An arginine on a short strand of the target, the substrate import-associated zinc metallohydrolase lipoprotein, marks the site where an 86-residue minibinder lays down its N-terminal strand. The binder's tip reaches into a cluster of histidines and glutamates, while its helices cover neighbouring target loops and a hydrophobic helix. All structures and binding changes here are computed, not measured in the lab.

Target sequence: MKILKQYRTLLFVAGILTFAACANDDQLGESQLDYTQPEKTALDNWIATNYLNPYNINAQYRWNQNTVDNSRFLFPPMVESVQPALEVVKQIWLDSYTTVGGYDFVKKIAPREIVLVGGVNSNSNGTRTLGIADSGQRITLFEVDYLDTNNRANVTEFIHTIQHEYVHILNQNKPFDEQAWQKISPGDYTGTWHLEVLQNSRNLGFVTNYARNNIIEDFAETASTILTSSKAEYAAILNSITNPIGKAKLQQKEAMVVQYYKDAFNIDFYALRDEAEKNTTIVVNN

Starting binder: MYEEPVPKFDAEYYLQEFLEEMGDISPEQAEAMLRIIRKYPPEKADKIVKLMKEFYEKYKNLSGEEMLEEFEKSEYLKRLIEILKE

The two are predicted to dock like this:
Amino acid sequence: MKILKQYRTLLFVAGILTFAACANDDQLGESQLDYTQPEKTALDNWIATNYLNPYNINAQYRWNQNTVDNSRFLFPPMVESVQPALEVVKQIWLDSYTTVGGYDFVKKIAPREIVLVGGVNSNSNGTRTLGIADSGQRITLFEVDYLDTNNRANVTEFIHTIQHEYVHILNQNKPFDEQAWQKISPGDYTGTWHLEVLQNSRNLGFVTNYARNNIIEDFAETASTILTSSKAEYAAILNSITNPIGKAKLQQKEAMVVQYYKDAFNIDFYALRDEAEKNTTIVVNN
Amino acid sequence: MYEEPVPKFDAEYYLQEFLEEMGDISPEQAEAMLRIIRKYPPEKADKIVKLMKEFYEKYKNLSGEEMLEEFEKSEYLKRLIEILKE
């Protein structure tokens, strides 16, 4: 049997992977990805009922070249991953903002699209992208296939991403005081945040290494870290900081986030944090 | 935008790098590889993907038939079998 040159490497790789599957007594099943043309399914009706109709949010999970970066092998979510992920996103993020900020607030400032990607979006510098907020209109969530809804830490990591990206949506609607924020940690931002040690970043007044990327990410990381923490958990982060100057900078950043939510949107930030914590507990105990 | 460092044992990350280097993979073939890799424990899956990348880099100038023949004669087949038996 002759094989075209362009497919020869593929047959070798497939051979290796097929050999590995046989040794583990596994077999290939039918595709678990949805490549089909759009037909209305029970899942599509559920999405319309819970996202599109009440909030005008178009949640997309199918392969679409216009909404997915085709320069990478970005795997769409397995169909069975989609509803559990969107349930978690709705119950913890969307419902918390609705309860504390009001339905009219969320309907007005919700993203128009949520795009789900099942797999990893890796970068050449040794990082991976877990979320993107585009032009105030779209939030993209990666690694949807890795969500374990029975694991609180995993749910919290997944929710951290949308809490972070939504802060960008809020900031694009009403900017925070960037000039005042810039003065808190001048000179301590770095494009190589992924090489930093967390304790050193916290001693400089950054809640995470990623907060050191720039002031926009710093604000979003500060807000999202508090929103994915209990009161006690965030107090423990502050109490772990050995440099009192860095601790004071983080307390100043926290106060500015609290004031921003009140001034821009009339939202009690700590009530929002407490509601998100409550809803996380409900989700992971179901 | 939100980013994190790549985990030490992330076979999907290395599979994506490998597939990008090869460049001639259909979505269906990539899914088949991903599904196989996801069934292994993360550390074992990482070893399998790294082995495949190493072999491909060394022999990528061969035809597919020649590459398969070379793999069957090589230390790489023995190493793959050892990984699978772990």
């Amino acid at each position: 049997m002759k094989i075209l040159k362009q497919y020869r490497t593929l047959l070798f790789v497939a051979g290796i992977l097929t050999f590995a599957a046989c040794a583990n007594d596994d077999q290939l099943g039918e595709s678990q990805l949805d490549y089909t043309q759009p037909e209305k399914t029970a899942l599509d009706n559920w999405i319309a009922t819970n996202y599109l109709n009440p909030y005008n949010i178009n949640a997309q999970y199918r392969w679409n070249q216009n909404t997915v970066d085709n320069s990478r092998f970005l795997f769409p979510p397995m169909v069975e991953s989609v509803q559990p992920a969107l349930e978690v996103v709705k119950q913890i993020w969307l419902d918390s903002y609705t309860t504390v900020g009001g339905y009219d607030f969320v309907k007005k400032i919700a993203p128009r699209e949520i795009v789900l990607v099942g797999g990893v979006n890796s970068n050449s510098n040794g990082t991976r992208t877990l979320g993107i907020a585009d032009s105030g209109q779209r939030i993209t969530l990666f690694e949807v296939d890795y969500l374990d809804t029975n694991n609180r830490a995993n749910v919290t990591e997944f929710i951290h991403t949308i809490q972070h990206e939504y802060v960008h949506i809020l900031n694009q609607n009403k900017p925070f005081d960037e000039q005042a924020w810039q003065k808190i940690s001048p000179g301590d931002y770095t494009g190589t945040w992924h090489l930093e040690v967390l304790q050193n970043s916290r001693n400089l007044g950054f809640v995470t290494n990623y907060a050191r990327n720039n002031i926009i990410e710093d604000f979003a990381e500060t807000a999202s870290t508090i929103l994915t923490s209990s009161k006690a958990e965030y107090a423990a982060i502050l109490n772990s900081i050995t440099n009192p100057i860095g601790k004071a900078k983080l307390q100043q950043k926290e106060a500015m986030v609290v004031q921003y939510y009140k001034d821009a949107f009339n939202i009690d930030f700590y009530a929002l944090r407490d509601e998100a914590e409550k809803n996380t507990t409900i989700v992971v105990n179901n | 935008m939100y980013e994190e460092p790549v985990p030490k044992f992330d076979a999907e990350y290395y599979l994506q790098e490998f597939l990008e280097e090869m460049g001639d993979i259909s979505p269906e073939q990539a899914e088949a590889m991903l599904r196989i890799i996801r069934k292994y424990p993360p550390e074992k899956a990482d070893k399998i993907v790294k082995l495949m990348k190493e072999f491909y880099e060394k022999y990528k100038n061969l035809s597919g038939e020649e590459m398969l023949e070379e793999f069957e004669k090589s230390e790489y087949l023995k190493r793959l079998i050892e990984i699978l038996k772990e």

Each variant is made from the incumbent, the best design so far, and compared with it. Mutations are always in the binder.

## Tyr13Arg and Arg35Pro

Together, Tyr13Arg and Arg35Pro are predicted to diminish binding. In the starting binder, Tyr13 in the first helix rests against target Ser122, and Arg35 in the second against target Gln32. The variant cannot be placed reliably, so its contacts are unknown. Proline may disrupt the helix, but neither mutation is tested alone.

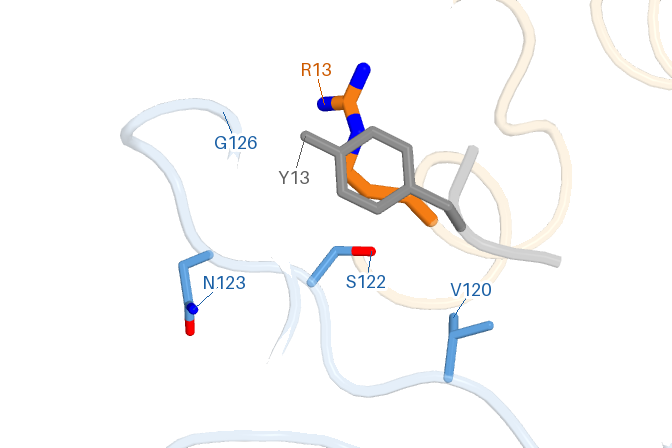
Tyr13Arg, with the old side chain in gray, the new one in orange, and target Val120, Ser122, Asn123 and Gly126 in blue. Here and below, any dashes link polar atoms that lie close in one sampled model; the text goes by what most predictions agree on, which may be fewer bonds.

## Pro7Ile

The calculation disfavors Pro7Ile. Pro7 lies in the loop after the binder's strand, against target Arg128. With isoleucine there is no dependable model of the complex; a branched hydrophobic side chain may be a poor fit beside this charged residue.

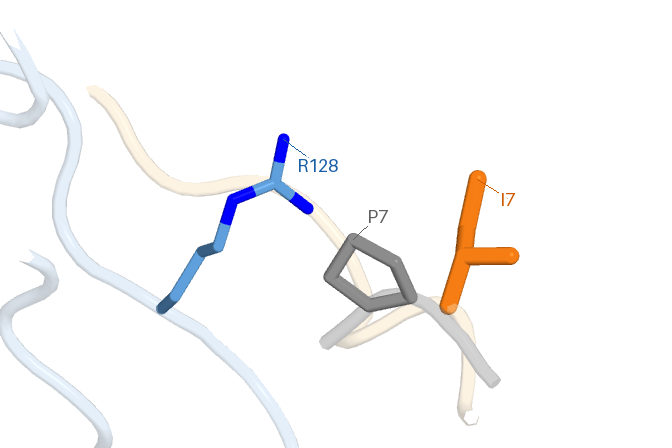
Pro7Ile beside target Arg128.

## Tyr13Trp and Arg38Met

Pairing Tyr13Trp with Arg38Met is predicted to diminish binding. The first enlarges the ring that meets target Ser122, and the second removes the charge behind a salt bridge from the binder's second helix to target Asp145. Either could be responsible, and the variant's placement is uncertain.

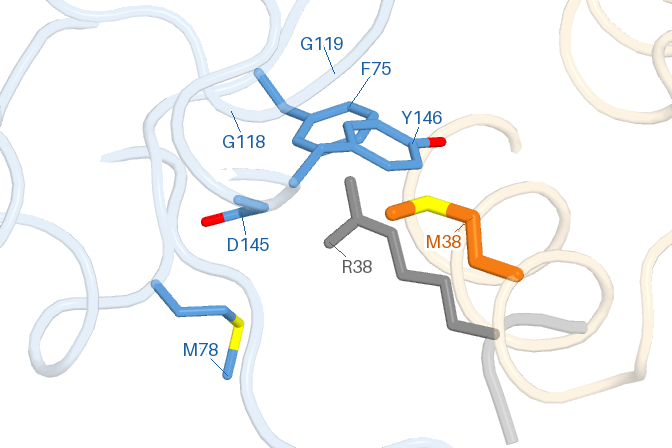
Arg38Met among target Phe75, Met78, Gly118, Gly119, Asp145 and Tyr146.

## Glu12Arg

Glu12Arg leaves predicted binding about the same and is not kept. From the first helix, Glu12 contacts target Gly119, Val120 and Tyr146, hydrogen bonding to the Val120 backbone and to Tyr146. Arginine retains only the packing against Tyr146. Among other shifts, binder Tyr13 leaves target Ser122 for Val120, Arg128 and a hydrogen bond to Glu143, which may offset the losses.

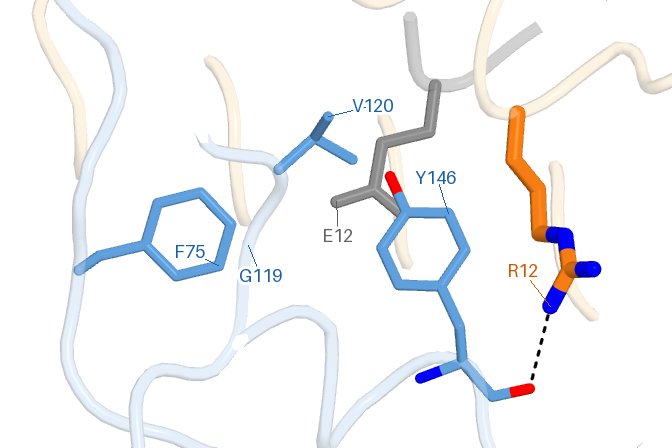
Glu12Arg with target Phe75, Gly119, Val120 and Tyr146.

## Glu3Trp

Glu3Trp is strongly disfavored by the calculation. On the binder's strand, Glu3 hydrogen bonds to target Asn123 and Thr129 and fits among Arg128, Trp193 and Tyr210. No trustworthy arrangement emerges for the variant. The bulky indole probably has too little room in this enclosed spot.

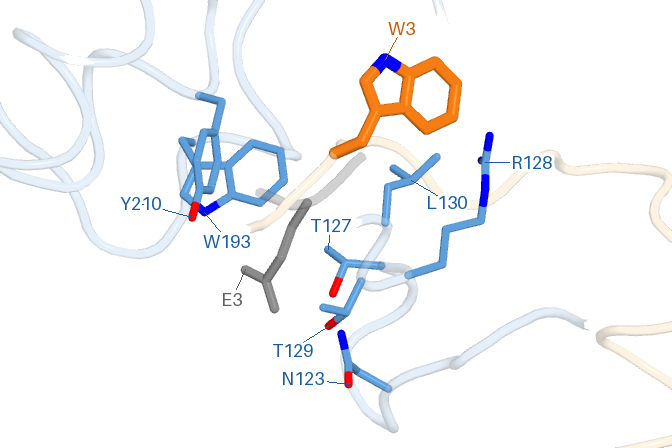
Glu3Trp, laid onto the earlier design's pose, with target Asn123, Thr127, Arg128, Thr129, Leu130, Trp193 and Tyr210.

## Val6Ala and Arg38Leu

Predicted binding diminishes with Val6Ala and Arg38Leu. Val6, just past the strand, pairs its backbone with target Gly126 and also touches Thr127. Alanine could keep that hydrogen bond but offers less surface, while leucine at binder position 38 cannot form the salt bridge to target Asp145. The modelled complex is too uncertain to show which matters.

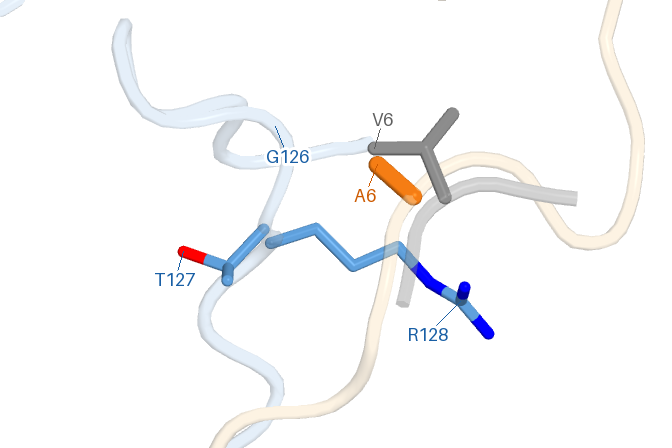
Val6Ala next to target Gly126, Thr127 and Arg128.

## Ile37Leu

Ile37Leu is disfavored by the calculation. This second-helix residue only grazes target Leu17, and the leucine variant has no reliable placement. The contacts do not explain the result.

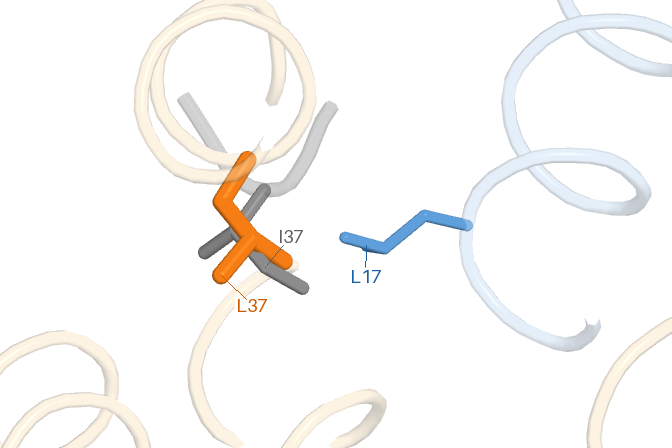
Ile37Leu near target Leu17.

## Pro5Asn and Tyr56Phe

The combination of Pro5Asn and Tyr56Phe is predicted to diminish binding. Pro5 in the strand lies against target Trp193, and Tyr56 in the third helix against target Thr9. Proline rings pack well on aromatic faces, so losing one is a plausible cost. However, the mutations are not separated, and the new contacts cannot be read with confidence.

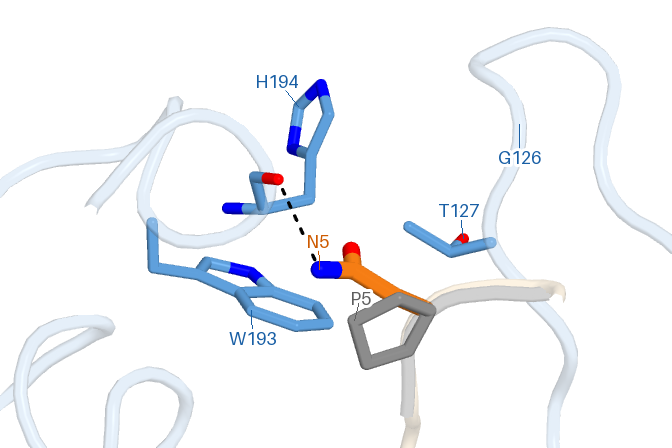
Pro5Asn with target Gly126, Thr127, Trp193 and His194.

## Arg38Val

The calculation disfavors Arg38Val, leaving the starting design as the incumbent. The variant's position on the target is unresolved, but valine cannot replace arginine's salt bridge to target Asp145. Methionine and leucine here also appeared in disfavored variants, which suggests that a long, positive side chain suits the position, though only valine is tested alone.

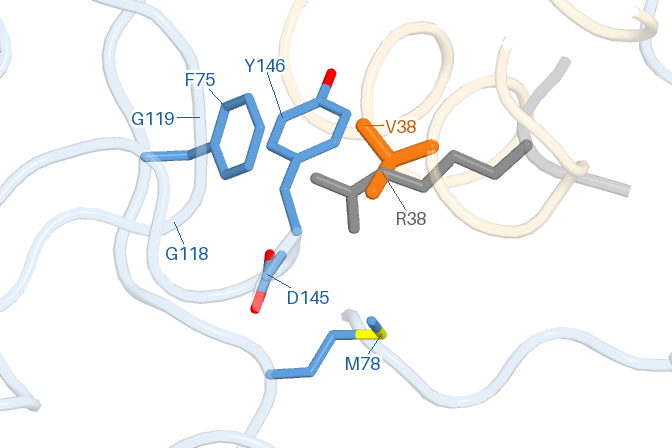
Arg38Val among target Phe75, Met78, Gly118, Gly119, Asp145 and Tyr146.

## Pro7Lys

Pro7Lys is predicted to boost binding greatly, and this variant becomes the incumbent. Like proline, lysine lies against target Arg128, but it brings like charges together, so its own contacts do not explain the gain. Elsewhere, binder Tyr13 gains hydrogen bonds to the backbone of target Asn123 and Gly126, while binder Glu3 and Glu12 lose some contacts. Since isoleucine was disfavored, removing proline is not enough; a flexible, polar side chain may let the loop and first helix settle differently.

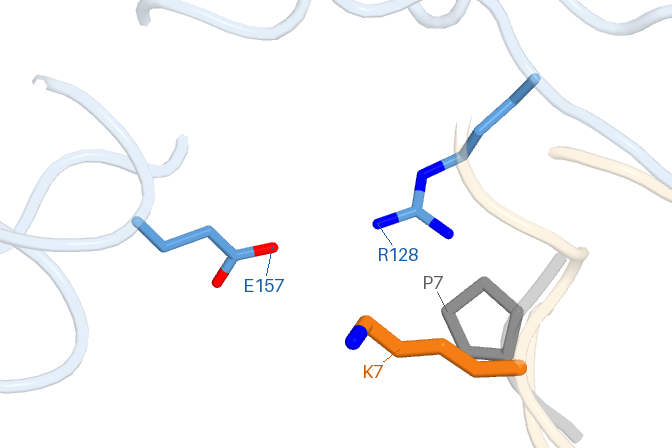
Pro7Lys with target Arg128 and Glu157.

## Glu4Val and Met33Ser

The calculation favors Glu4Val with Met33Ser, and both are carried forward. Val4 gives up glutamate's salt bridge to target Arg128 but keeps the backbone pairing and packs against both Arg128 and Leu130. In the second helix, Met33 had contacted target Val13, Ala14 and Leu17, whereas serine only brushes Val13. Binder Glu3 also loses its hydrogen bonds to target Asn123 and Thr129. Valine's preference for strands may outweigh these losses, but the credit belongs to the pair.

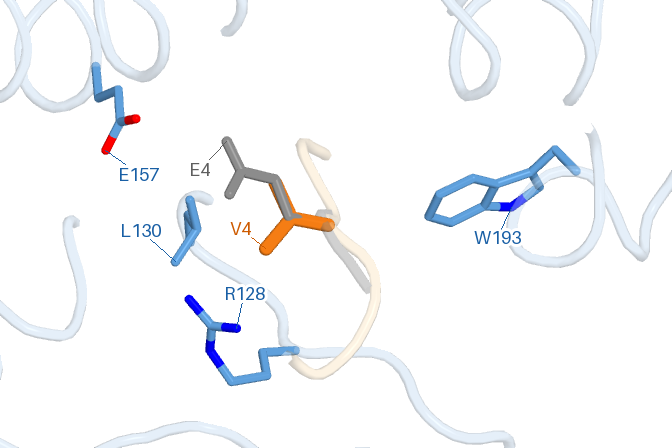
Glu4Val with target Arg128, Leu130, Glu157 and Trp193.

## Asp10Gly

Asp10Gly is predicted to diminish binding sharply. In the incumbent, this loop aspartate forms a salt bridge with target Arg128; glycine makes no lasting contact. Binder Tyr13 also loses its hydrogen bonds to the backbone of target Asn123 and Gly126. The aspartate probably both balances the arginine's charge and steadies the approach to the first helix, which a flexible glycine would loosen.

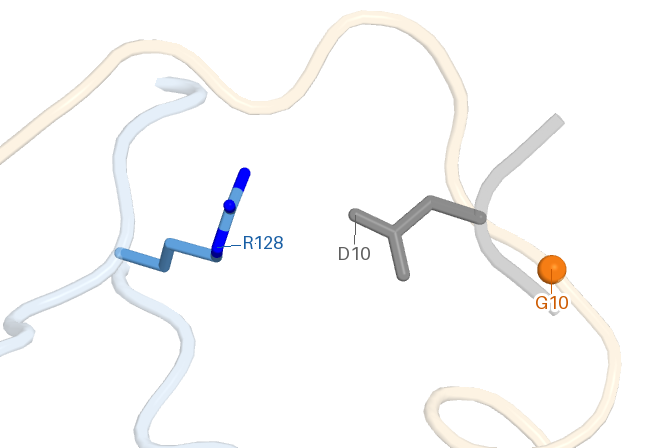
Asp10Gly beside target Arg128.

## Gln16Thr

The calculation is essentially indifferent to Gln16Thr, so the incumbent stays. Gln16 reaches from the first helix to hydrogen bond with the backbone of target Phe73, Val120 and Ser122, and with the Ser122 side chain. The shorter threonine hardly reaches Phe73 and Ser122. New contacts from binder Leu68 and Leu84 to target Leu11 and Ala20, respectively, may compensate, or the lost bonds may offer little advantage over bonds to water.

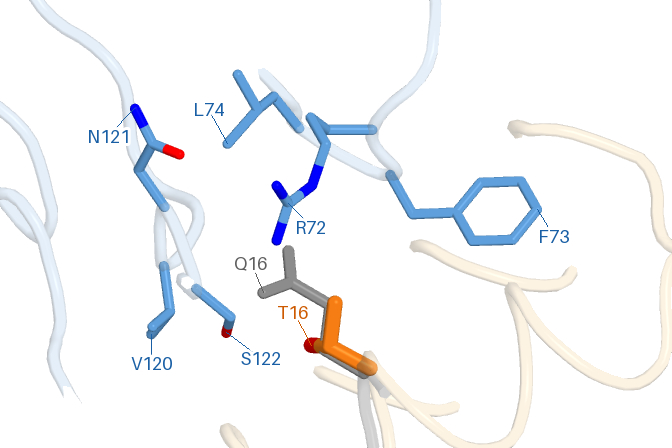
Gln16Thr with target Arg72, Phe73, Leu74, Val120, Asn121 and Ser122.

## Glu31Ala

The calculation heavily disfavors Glu31Ala. Both side chains contact target Phe75 from the second helix, so local packing does not account for the drop. Binder Tyr13 loses contact with target Arg128, and binder Gln16 loses hydrogen bonds to target Phe73 and Ser122. A wider shift of the helices is possible, although Gln16Thr shed those same bonds at no evident cost.

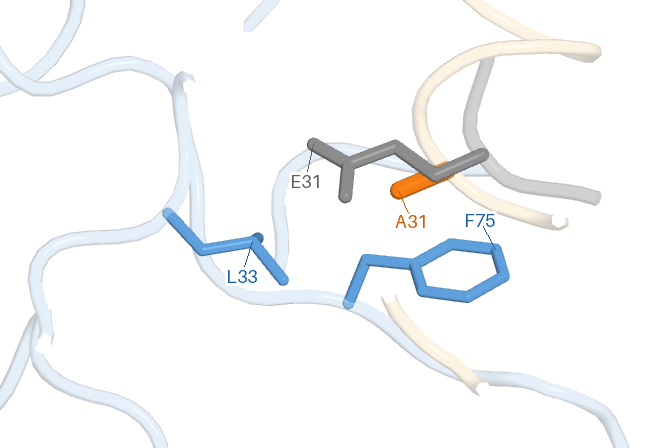
Glu31Ala with target Leu33 and Phe75.

## Glu17Leu

Glu17Leu is predicted to boost binding and joins the incumbent. Glutamate at this first-helix position only skims target Ser122, Asn123 and Ser124, whereas leucine settles against Ser122. Its neighbour, binder Gln16, gains packing with target Arg72 and Val120. Replacing a loosely engaged charge with a nonpolar side chain may let the helix sit more snugly on these loops.

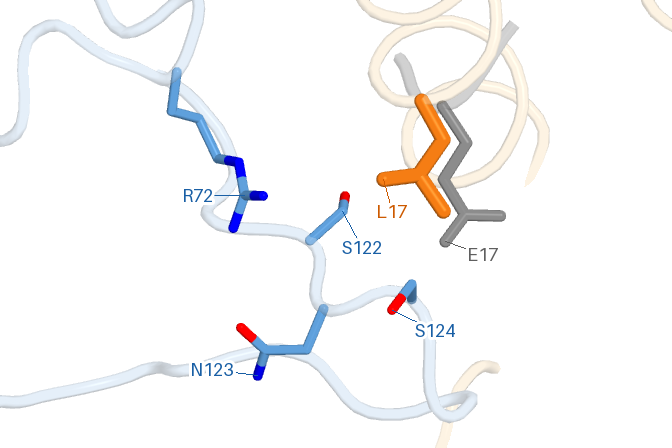
Glu17Leu with target Arg72, Ser122, Asn123 and Ser124.

## Val4Lys and Ser33Ala

Val4Lys with Ser33Ala is disfavored by the calculation, and neither is kept. Lys4 preserves the backbone pairing with target Arg128 and the contact with Leu130, and adds a salt bridge to Glu157, but no longer packs against Arg128. Ala33 loses serine's faint contact with target Val13 and Leu17. The result fits a preference for valine in the strand, though position 33 may contribute. An added salt bridge does not guarantee a better prediction.

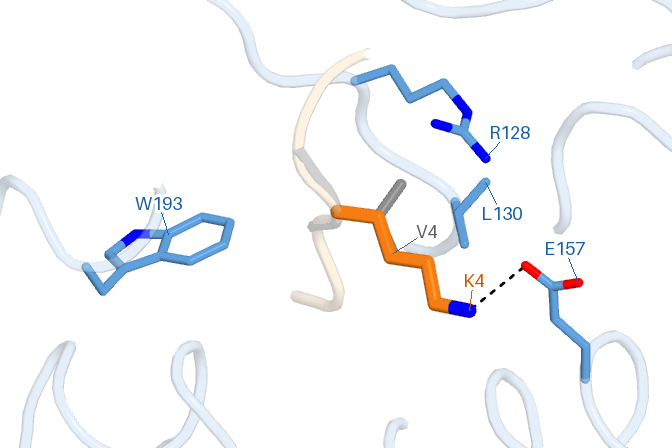
Val4Lys with target Arg128, Leu130, Glu157 and Trp193.

## Leu34Asp

Predicted binding diminishes greatly with Leu34Asp, and the incumbent stands. Both residues meet target Phe75 from the second helix, but aspartate puts a charge against the aromatic ring, probably at the cost of shedding water. Nearby, binder Ala32 loses contact with target Leu28, and binder Arg35 with target Phe75.

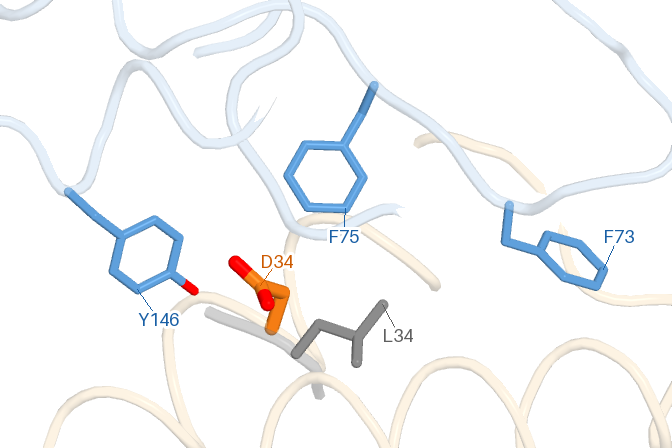
Leu34Asp with target Phe73, Phe75 and Tyr146.

## The best design and what the target wants

The best design carries Glu4Val, Pro7Lys, Glu17Leu and Met33Ser. The calculation strongly favors it over the start and models its interface with confidence.

Final binder: MYEVPVKKFDAEYYLQLFLEEMGDISPEQAEASLRIIRKYPPEKADKIVKLMKEFYEKYKNLSGEEMLEEFEKSEYLKRLIEILKE

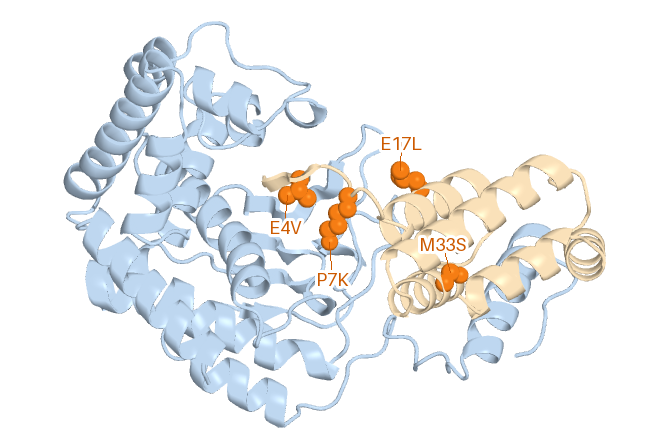
The whole final complex, with the target in pale blue, the binder in pale orange and the side chains that differ from the start as orange spheres.

The predictions favor an N-terminal segment that pairs its backbone with target Gly126, Arg128, Leu130 and Gly131. Binder Met1 and Tyr2 occupy the pocket around target His164 and Glu165, although neither is varied. Along the strand, the favored design has glutamate at position 3, valine at 4 and proline at 5, with the evidence for the latter two coming only from paired mutations. In the following loop, lysine is preferred to proline or isoleucine at 7, and Asp10 supplies a negative partner for target Arg128.

On the binder's helices, the predictions favor keeping Tyr13 and a nonpolar Leu17 against the target loop around Ser122, Glu31 and a hydrophobic Leu34 by target Phe75, and a positive Arg38 opposite target Asp145. Binder Met52, Phe55, Met67 and Phe71 cover the target's hydrophobic helix but are untested. Binder positions 12 and 16 tolerate the substitutions tried.

The changes to avoid, by these calculations, are above all a bulky ring at binder position 3, glycine at 10, alanine at 31 and a negative charge at 34, followed by isoleucine at 7, leucine at 37 and a nonpolar replacement for Arg38.